Researcher: The nanobody covers a helical surface of its target, a histidine kinase/HSP90-like ATPase domain-containing protein from Eubacteriales.

The target sequence is MADFIKFTVTGKPEYIQVVRMGIATLAGNVGFDVEAVDDIKLAVDEACKAITCHGFNSWTNMYEVSCELQEDKMTIAVTDVGDGRSITKEYCPCKNCPQDGDLAMVVIKTLMDQVEIKAMYGEQKSIVMVKSK

The starting nanobody is QVQLQESGGGLVQAGGSLRLSCAASGRTSNLFLMGWFRQAPGKEREFVTAIILRSGTTNYADSVKGRFTISRDNAKNTAYLQMNSLKPEDTAVYYCAGVEYQSGGPPQSSTYWGQGTQVTVSS

Here is the predicted structure of the unmutated complex.
């Protein structure tokens, strides 16, 4: 059975740091080397910023970061699970974040082995990333 | 904190080649990725290619795979874009992008853009 850890996080930019360090700790425990852990940290950082629209505290009030830990790989999903308050979009510079071709998504796709943006309910999205040892 | 300067744009015939350079200056020690985007008149800026400076790992848009090659010279803090087999649809302003990573503290968007260089491919 794969190990599973989930963070539920208020959509404020300062809490991305907590997610980053928690994910880095999990990646180290799975046995990723220093370079891979750095890649994962940056990718998670960018994914959390993208899900909260570049770190603005207005796109969603809540997101989840789920981690599936396996002997040879780590799967991370960053998912908007807020109540869909579109009235906060006035602080977001783009309507369709995250989307393929954004610089943040380019960074994530360059660092991780597999990346997918999944449509969720309404305008909510999930960024799913996989890194293999 | 980081300044990016593109060079090498110009006019070229279809089928020809150009080489763009992007020199990074300032506090470049935390630069992690450099890349190129382009914007044709009336269109949105689109991704062309990127390279992870430390590892040399590259990513290419499908429209340029096999024709364009990104490389870097870490000693000069410079990324290069070799563009071969150019087509009129490659005509655009090409922007260099740089991404900075800092460990610790709240995450900040640390993306830097150059001023752009015009590439025009005539038929």
């Amino acid at each position: 059975m794969a190990d599973f850890i989930k963070f539920t996080v208020t959509g404020k930019p300062e809490y991305i740091q907590v997610v980053r360090m928690g994910i880095a700790t999990l990646a180290g425990n799975v046995g990723f080397d220093v370079e891979a852990v750095d890649d994962i940290k940056l990718a998670v950082d960018e994914a959390c910023k993208a899900i909260t629209c570049h770190g603005f505290n207005s796109w969603t009030n809540m997101y989840e970061v789920s981690c599936e830990l396996q002997e040879d790989k780590m799967t991370i999903a960053v998912t908007d699970v807020g109540d869909g308050r579109s009235i906060t979009k006035e602080y977001c510079p783009c309507k369709n974040c995250p989307q393929d071709g954004d610089l943040a998504m380019v960074v994530i796709k360059t660092l991780m082995d597999q990346v997918e943006i999944k449509a969720m309910y309404g305008e909510q999205k999930s960024i799913v990333m996989v890194k293999s040892k | 904190q980081v300044q990016l300067q593109e060079s090498g744009g110009g006019l070229v015939q279809a089928g020809g080649s150009l080489r763009l350079s992007c020199a990074a200056s300032g506090r470049t020690s935390n630069l992690f990725l450099m890349g190129w985007f382009r914007q044709a008149p009336g269109k949105e800026r689109e991704f062309v290619t990127a390279i992870i400076l430390r590892s040399g790992t590259t990513n290419y848009a499908d429209s340029v795979k096999g024709r364009f090659t990104i490389s870097r010279d870490n000693a000069k803090n410079t990324a290069y874009l070799q563009m071969n087999s150019l087509k009129p649809e490659d005509t655009a302003v090409y922007y260099c992008a740089g991404v900075e990573y800092q460990s610790g503290g709240p995450p900040q968007s640390s993306t830097y853009w150059g001023q752009g260089t015009q590439v025009t491919v005539s038929s």

Numbering runs sequentially along each chain, with no antibody scheme. What does that surface offer?

Modeller: The target has a largely hydrophobic patch of L103, V106, V107, T110 and L111, and a more charged area around L42 that includes R20, D38, D39, K41 and D45. All the structures and outcomes here are computational predictions, judged at the interface, and none is a measurement.

Researcher: Each trial alters the working design, which is the leading sequence at that point. What does N59→I do in CDR2?

Modeller: It is predicted to impair binding. The binder's N59 rests against the target's T110 and hydrogen bonds to it. Isoleucine keeps the contact but has no polar group for the bond, a likely cost. Contacts with the target's V107, L111 and Q17 also drop away.

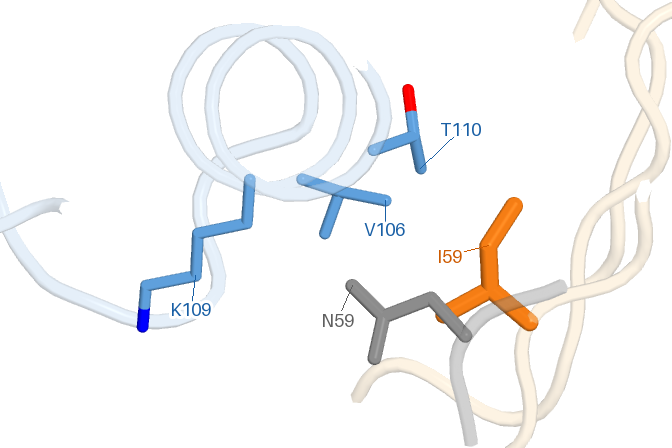
N59→I near the target's V106, K109 and T110, with the old side chain gray, the new one orange and target residues blue. Each close-up shows one of several predicted models, with close polar atoms joined by dashes; some don't hold up in repeat predictions, and the text doesn't count them.

Researcher: What about A50→F in CDR2 with P107→F in CDR3?

Modeller: The pair scores below the working design. The binder's F50 reaches the target's V106, V107 and T110, where alanine only grazed V106. But the binder's F107 gives up proline's hold on the target's I16 and D45 and merely brushes R20. That loss may outweigh the added contacts.

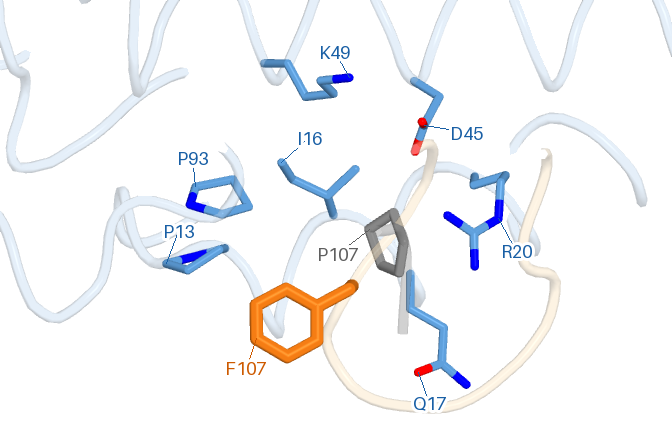
P107→F with the target's I16, R20 and D45.

Researcher: And T57→L with N59→L, both in CDR2?

Modeller: This is expected to be a weaker binder. Position 57 hardly meets the target's T110 with either side chain. The binder's L59 lies against the target's V106 and K109 instead, again without the T110 hydrogen bond.

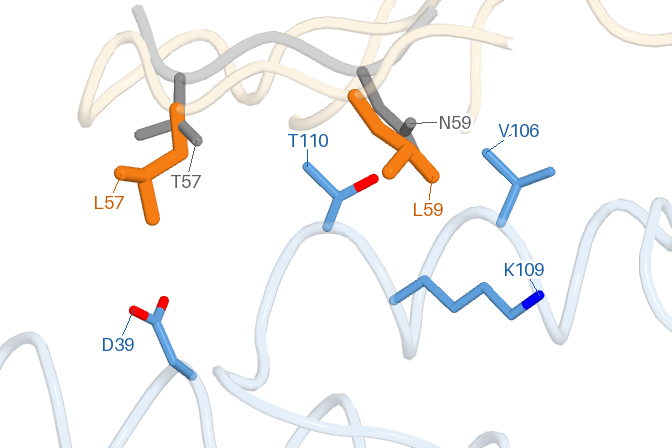
T57→L and N59→L near the target's V106, K109 and T110.

Researcher: How does A50→T fare alone?

Modeller: Computed binding goes down. Threonine makes fuller contact with the target's V106 and adds a hydrogen bond to T110, while a backbone bond to the target's R20 shifts from the binder's G105 to S103. These contacts don't explain the decline, so the starting design stays.

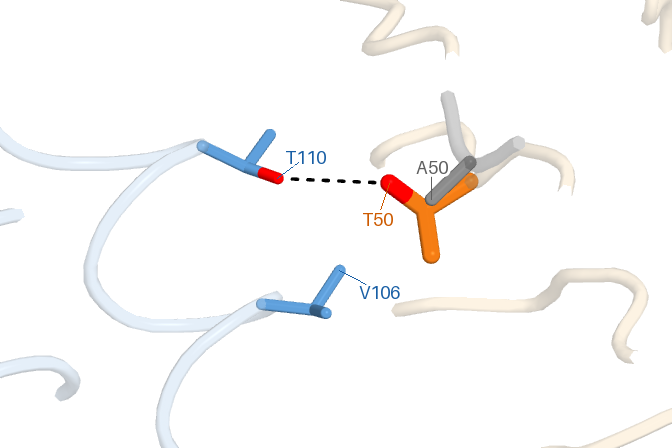
A50→T beside the target's V106 and T110.

Researcher: What happens with Y101→W and T111→V in CDR3?

Modeller: They come out ahead in the prediction, and both enter the working design. Tyrosine touched the target's L42, whereas the larger tryptophan spans K41 and L42 and hydrogen bonds to D45, presumably through its ring NH. The binder's S103 gains bonds to the target's R20, D38 and K41. Valine keeps threonine's contact with the target's L103. This trial cannot divide the credit.

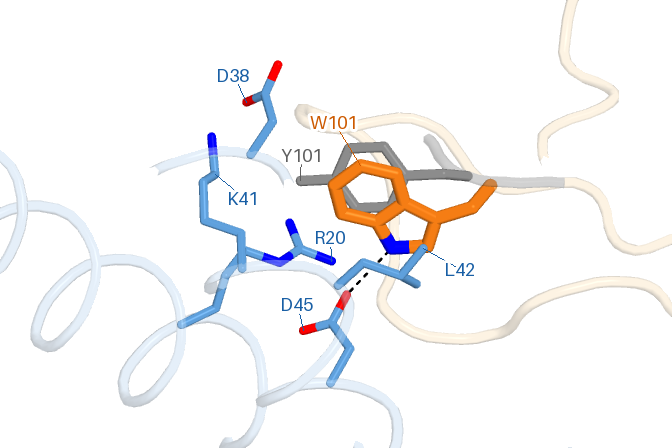
Y101→W among the target's D38, K41, L42 and D45.

Researcher: Suppose W101→Y restores the tyrosine while the valine stays?

Modeller: That is predicted to impair binding, so W101 remains. Tyrosine retains the target's L42 but loses the K41 contact and D45 bond, and the binder's S103 lets go of D38 and K41. This isolates a contribution from tryptophan, which probably both binds directly and helps position the loop.

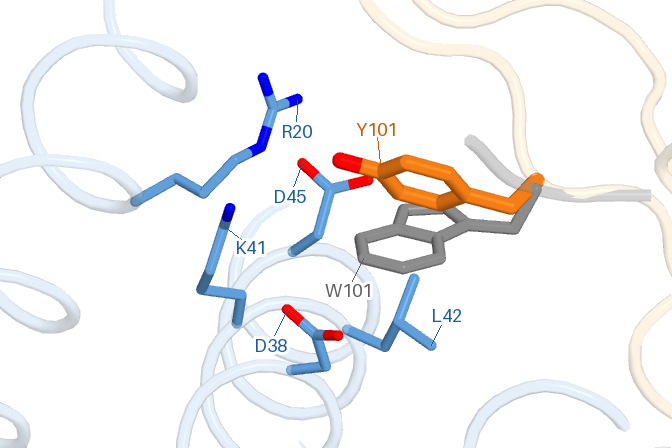
W101→Y among the target's D38, K41, L42 and D45.

Researcher: What of F32→P in CDR1 with P106→Y in CDR3?

Modeller: Computed binding goes down sharply. At position 32, proline keeps the target's L42 but loses L111. The binder's Y106 meets the target's P13, G55 and F56, bonding to the G55 backbone, but the old backbone bond to R20 is gone. So are the bonds from the binder's S103, which suggests that CDR3 is displaced.

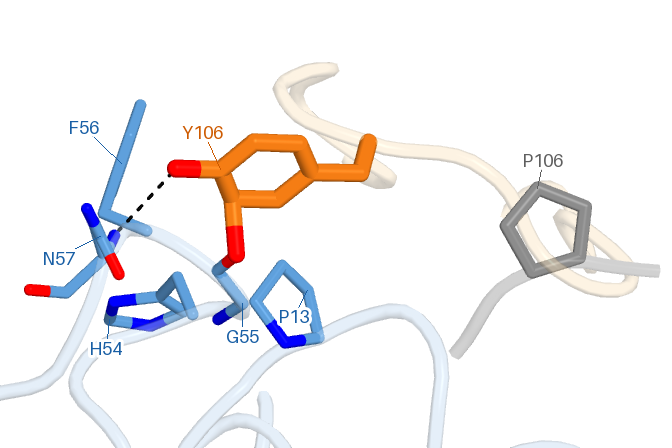
P106→Y near the target's P13, G55 and F56, with the old binder laid onto the new pose.

Researcher: And F32→Y by itself?

Modeller: It is expected to be a stronger binder and joins the working design. The ring still lies against the target's L42 and L111 and now touches D38, while the residue hydrogen bonds to both the side chain and backbone of D39. The added hydroxyl seems well suited to this border between hydrophobic and acidic surface. The binder's R54 also gains contact with the target's E35.

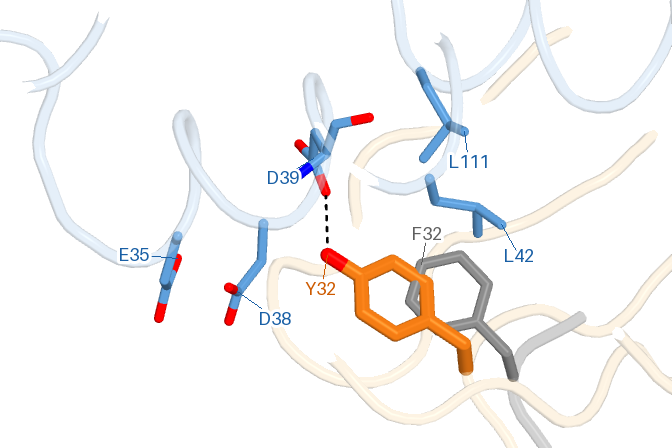
F32→Y with the target's D38, D39, L42 and L111.

Researcher: On that background, how do W101→Y and Q108→T do in CDR3?

Modeller: They score far below the working design. Tyrosine reaches the target's K41 and L42 this time, but the D45 bond disappears, as do the binder's S103 bonds to D38 and K41. Threonine also loses glutamine's contact with the target's F56. The pattern echoes the earlier reversal, though either mutation may contribute.

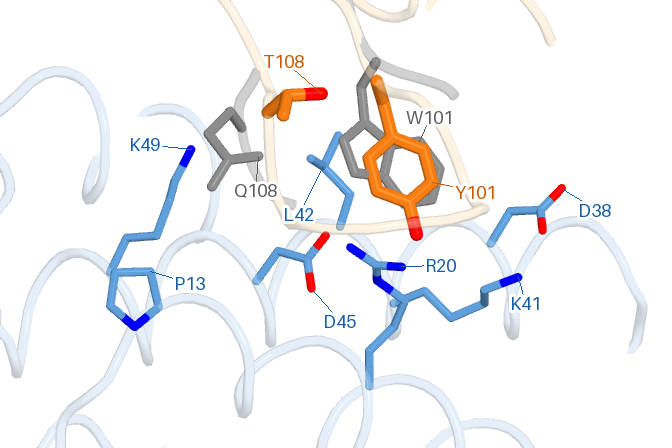
W101→Y and Q108→T with the target's K41, L42, D45 and K49.

Researcher: What about Y32→D with L33→Q in CDR1?

Modeller: The pair falls far behind in the prediction. Aspartate only skims the target's L42, giving up tyrosine's contacts with D38 and L111 and its bonds to D39. It also brings negative charge to an acidic area, which is probably unfavorable. Position 33 trades the target's T110 for V107.

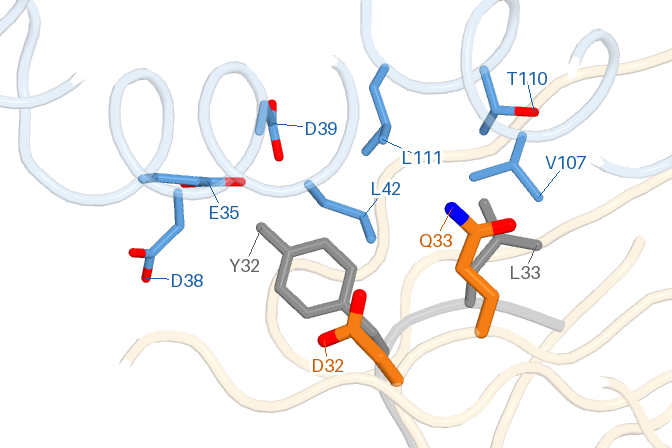
Y32→D and L33→Q near the target's D38, D39, L42 and V107.

Researcher: And S55→D in CDR2 with S109→K in CDR3?

Modeller: Computed binding goes down. The binder's S55 scarcely reached the target's E35, and aspartate there sits near the like charge of D39. The binder's S109 hydrogen bonded to the target's E46 and K49, whereas lysine just grazes N96. Repulsion and lost bonds are both plausible causes.

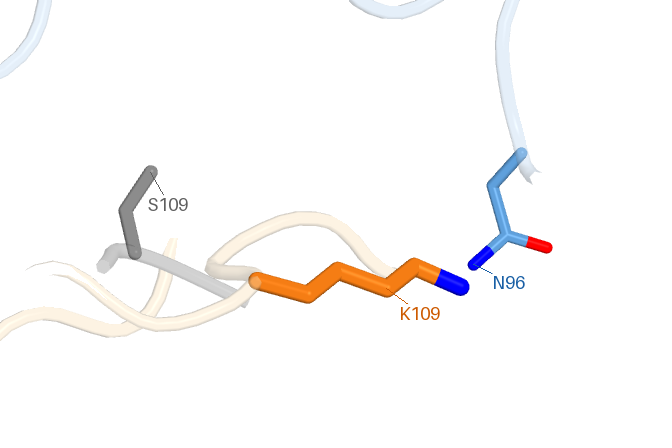
S109→K near the target's N96, with the old binder laid onto the new pose.

Researcher: What does G105→P do in CDR3?

Modeller: It is predicted to impair binding severely. The glycine backbone bonded to the target's R20, and proline rests against Q17 without that bond. Farther away, the binder's Y32 loses its D38 contact and its bond to the D39 backbone. Despite new contacts elsewhere, the loop may need a shape that glycine allows and rigid proline prevents.

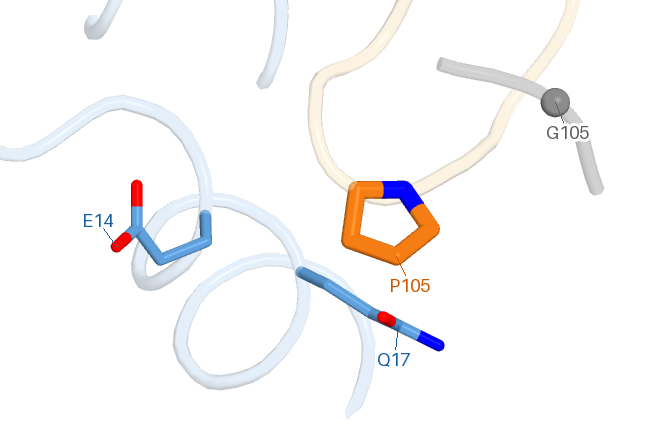
G105→P near the target's E14 and Q17, with the old binder laid onto the new pose.

Researcher: How about L33→I in CDR1 with T57→G in CDR2?

Modeller: This scores above the working design, and both mutations are kept. Position 33 moves from the target's T110 to L111, perhaps a better partner for a hydrophobic side chain. Position 57 goes from brushing T110 to having no lasting contact. Neither mutation is tested alone, so the source of the gain is uncertain.

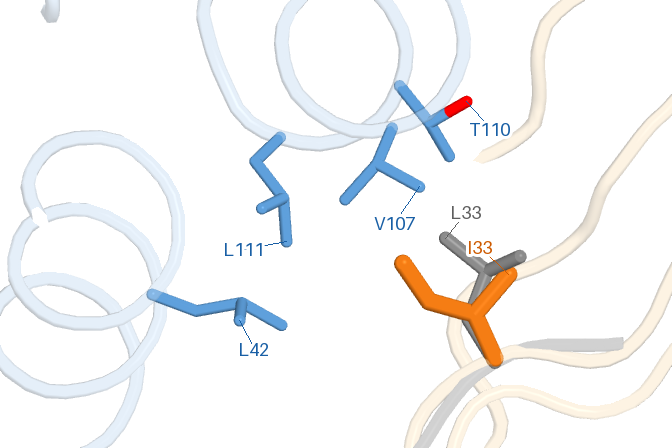
L33→I beside the target's V107, T110 and L111.

Researcher: And A50→H with N59→S in CDR2?

Modeller: That is expected to be a much weaker binder. Histidine presses against the target's T110 and bonds to it, where alanine hardly reached. Serine still touches T110 but loses asparagine's bond, so a bond from position 50 appears to be no substitute. The binder also loses Y32's contact with L111 and R54's salt bridge to E35.

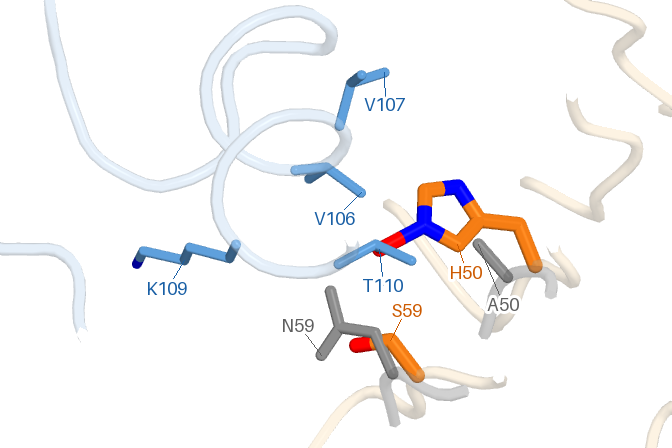
A50→H and N59→S near the target's V106, V107 and T110.

Researcher: What comes of N59→T in CDR2 with P106→K in CDR3?

Modeller: They come out behind in the prediction. Threonine touches the target's T110 without bonding to it, perhaps because it lacks asparagine's reach. Lysine loses the backbone bond that proline made to the target's R20 and only lightly meets Q17 and R20. Either loss could matter.

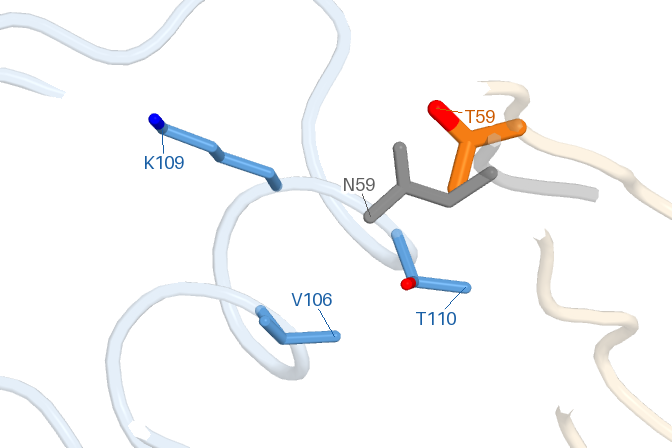
N59→T near the target's V106, K109 and T110.

Researcher: And W101→I with P107→H in CDR3?

Modeller: Computed binding drops steeply. Isoleucine keeps only the target's L42, losing tryptophan's contacts with D38 and K41 and its bond to D45. Histidine just brushes R20, where proline sat against I16 and D45 and made a backbone bond to K49. The binder's S103 again loses its bonds to D38 and K41.

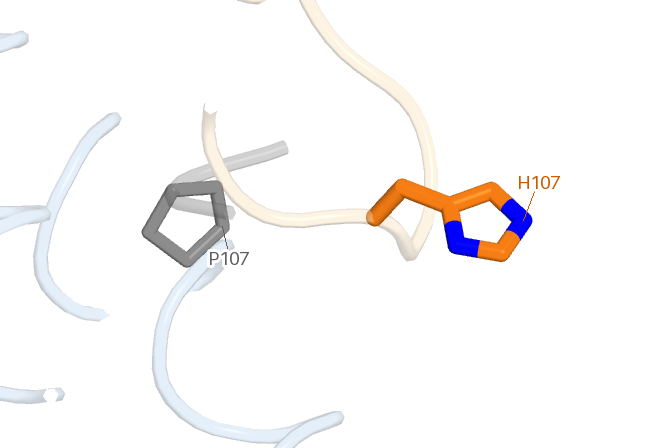
P107→H, with the old binder laid onto the new pose and no target residue close enough to be drawn.

Researcher: Which design leads overall?

Modeller: The one carrying F32→Y, L33→I, T57→G, Y101→W and T111→V. It is predicted to bind far better than the start, and its interface is modelled with confidence.

Its sequence is QVQLQESGGGLVQAGGSLRLSCAASGRTSNLYIMGWFRQAPGKEREFVTAIILRSGGTNYADSVKGRFTISRDNAKNTAYLQMNSLKPEDTAVYYCAGVEWQSGGPPQSSVYWGQGTQVTVSS

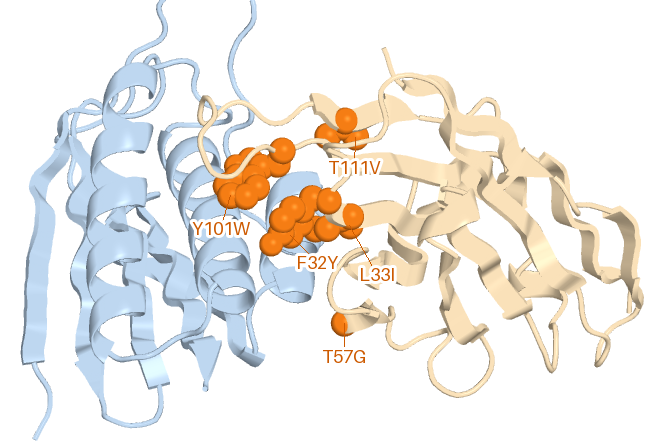
The whole final complex, with the target pale blue, the binder pale orange and side chains that differ from the start as orange spheres.

Researcher: So what does this target want from a binder?

Modeller: The predictions favor aromatic side chains that can also hydrogen bond around the target's L42. The binder's Y32 bonds to D39 and W101 bonds to D45, and single mutations support both. The binder's R54 adds salt bridges to the acidic E35 and D38.

On the hydrophobic patch, they favor nonpolar cover, with the binder's I33, F37, F47, I52 and V111 spread over the target's L103, V106, T110 and L111. Position 59 does best as asparagine, since every replacement tried loses the T110 bond.

In CDR3, they favor keeping the binder's G105 and P106 for backbone bonds to R20, and P107 against I16 and D45. The small polar S103 bonds to the target's D38 and K41, and S109 to E46 and K49.

They disfavor proline at binder position 105 and, on evidence mostly from paired mutations, anything larger than alanine at 50, bulky replacements for the prolines at 106 and 107, and negative charge near the target's D38 and D39. New contacts alone do not ensure better predicted binding, especially when existing hydrogen bonds are given up.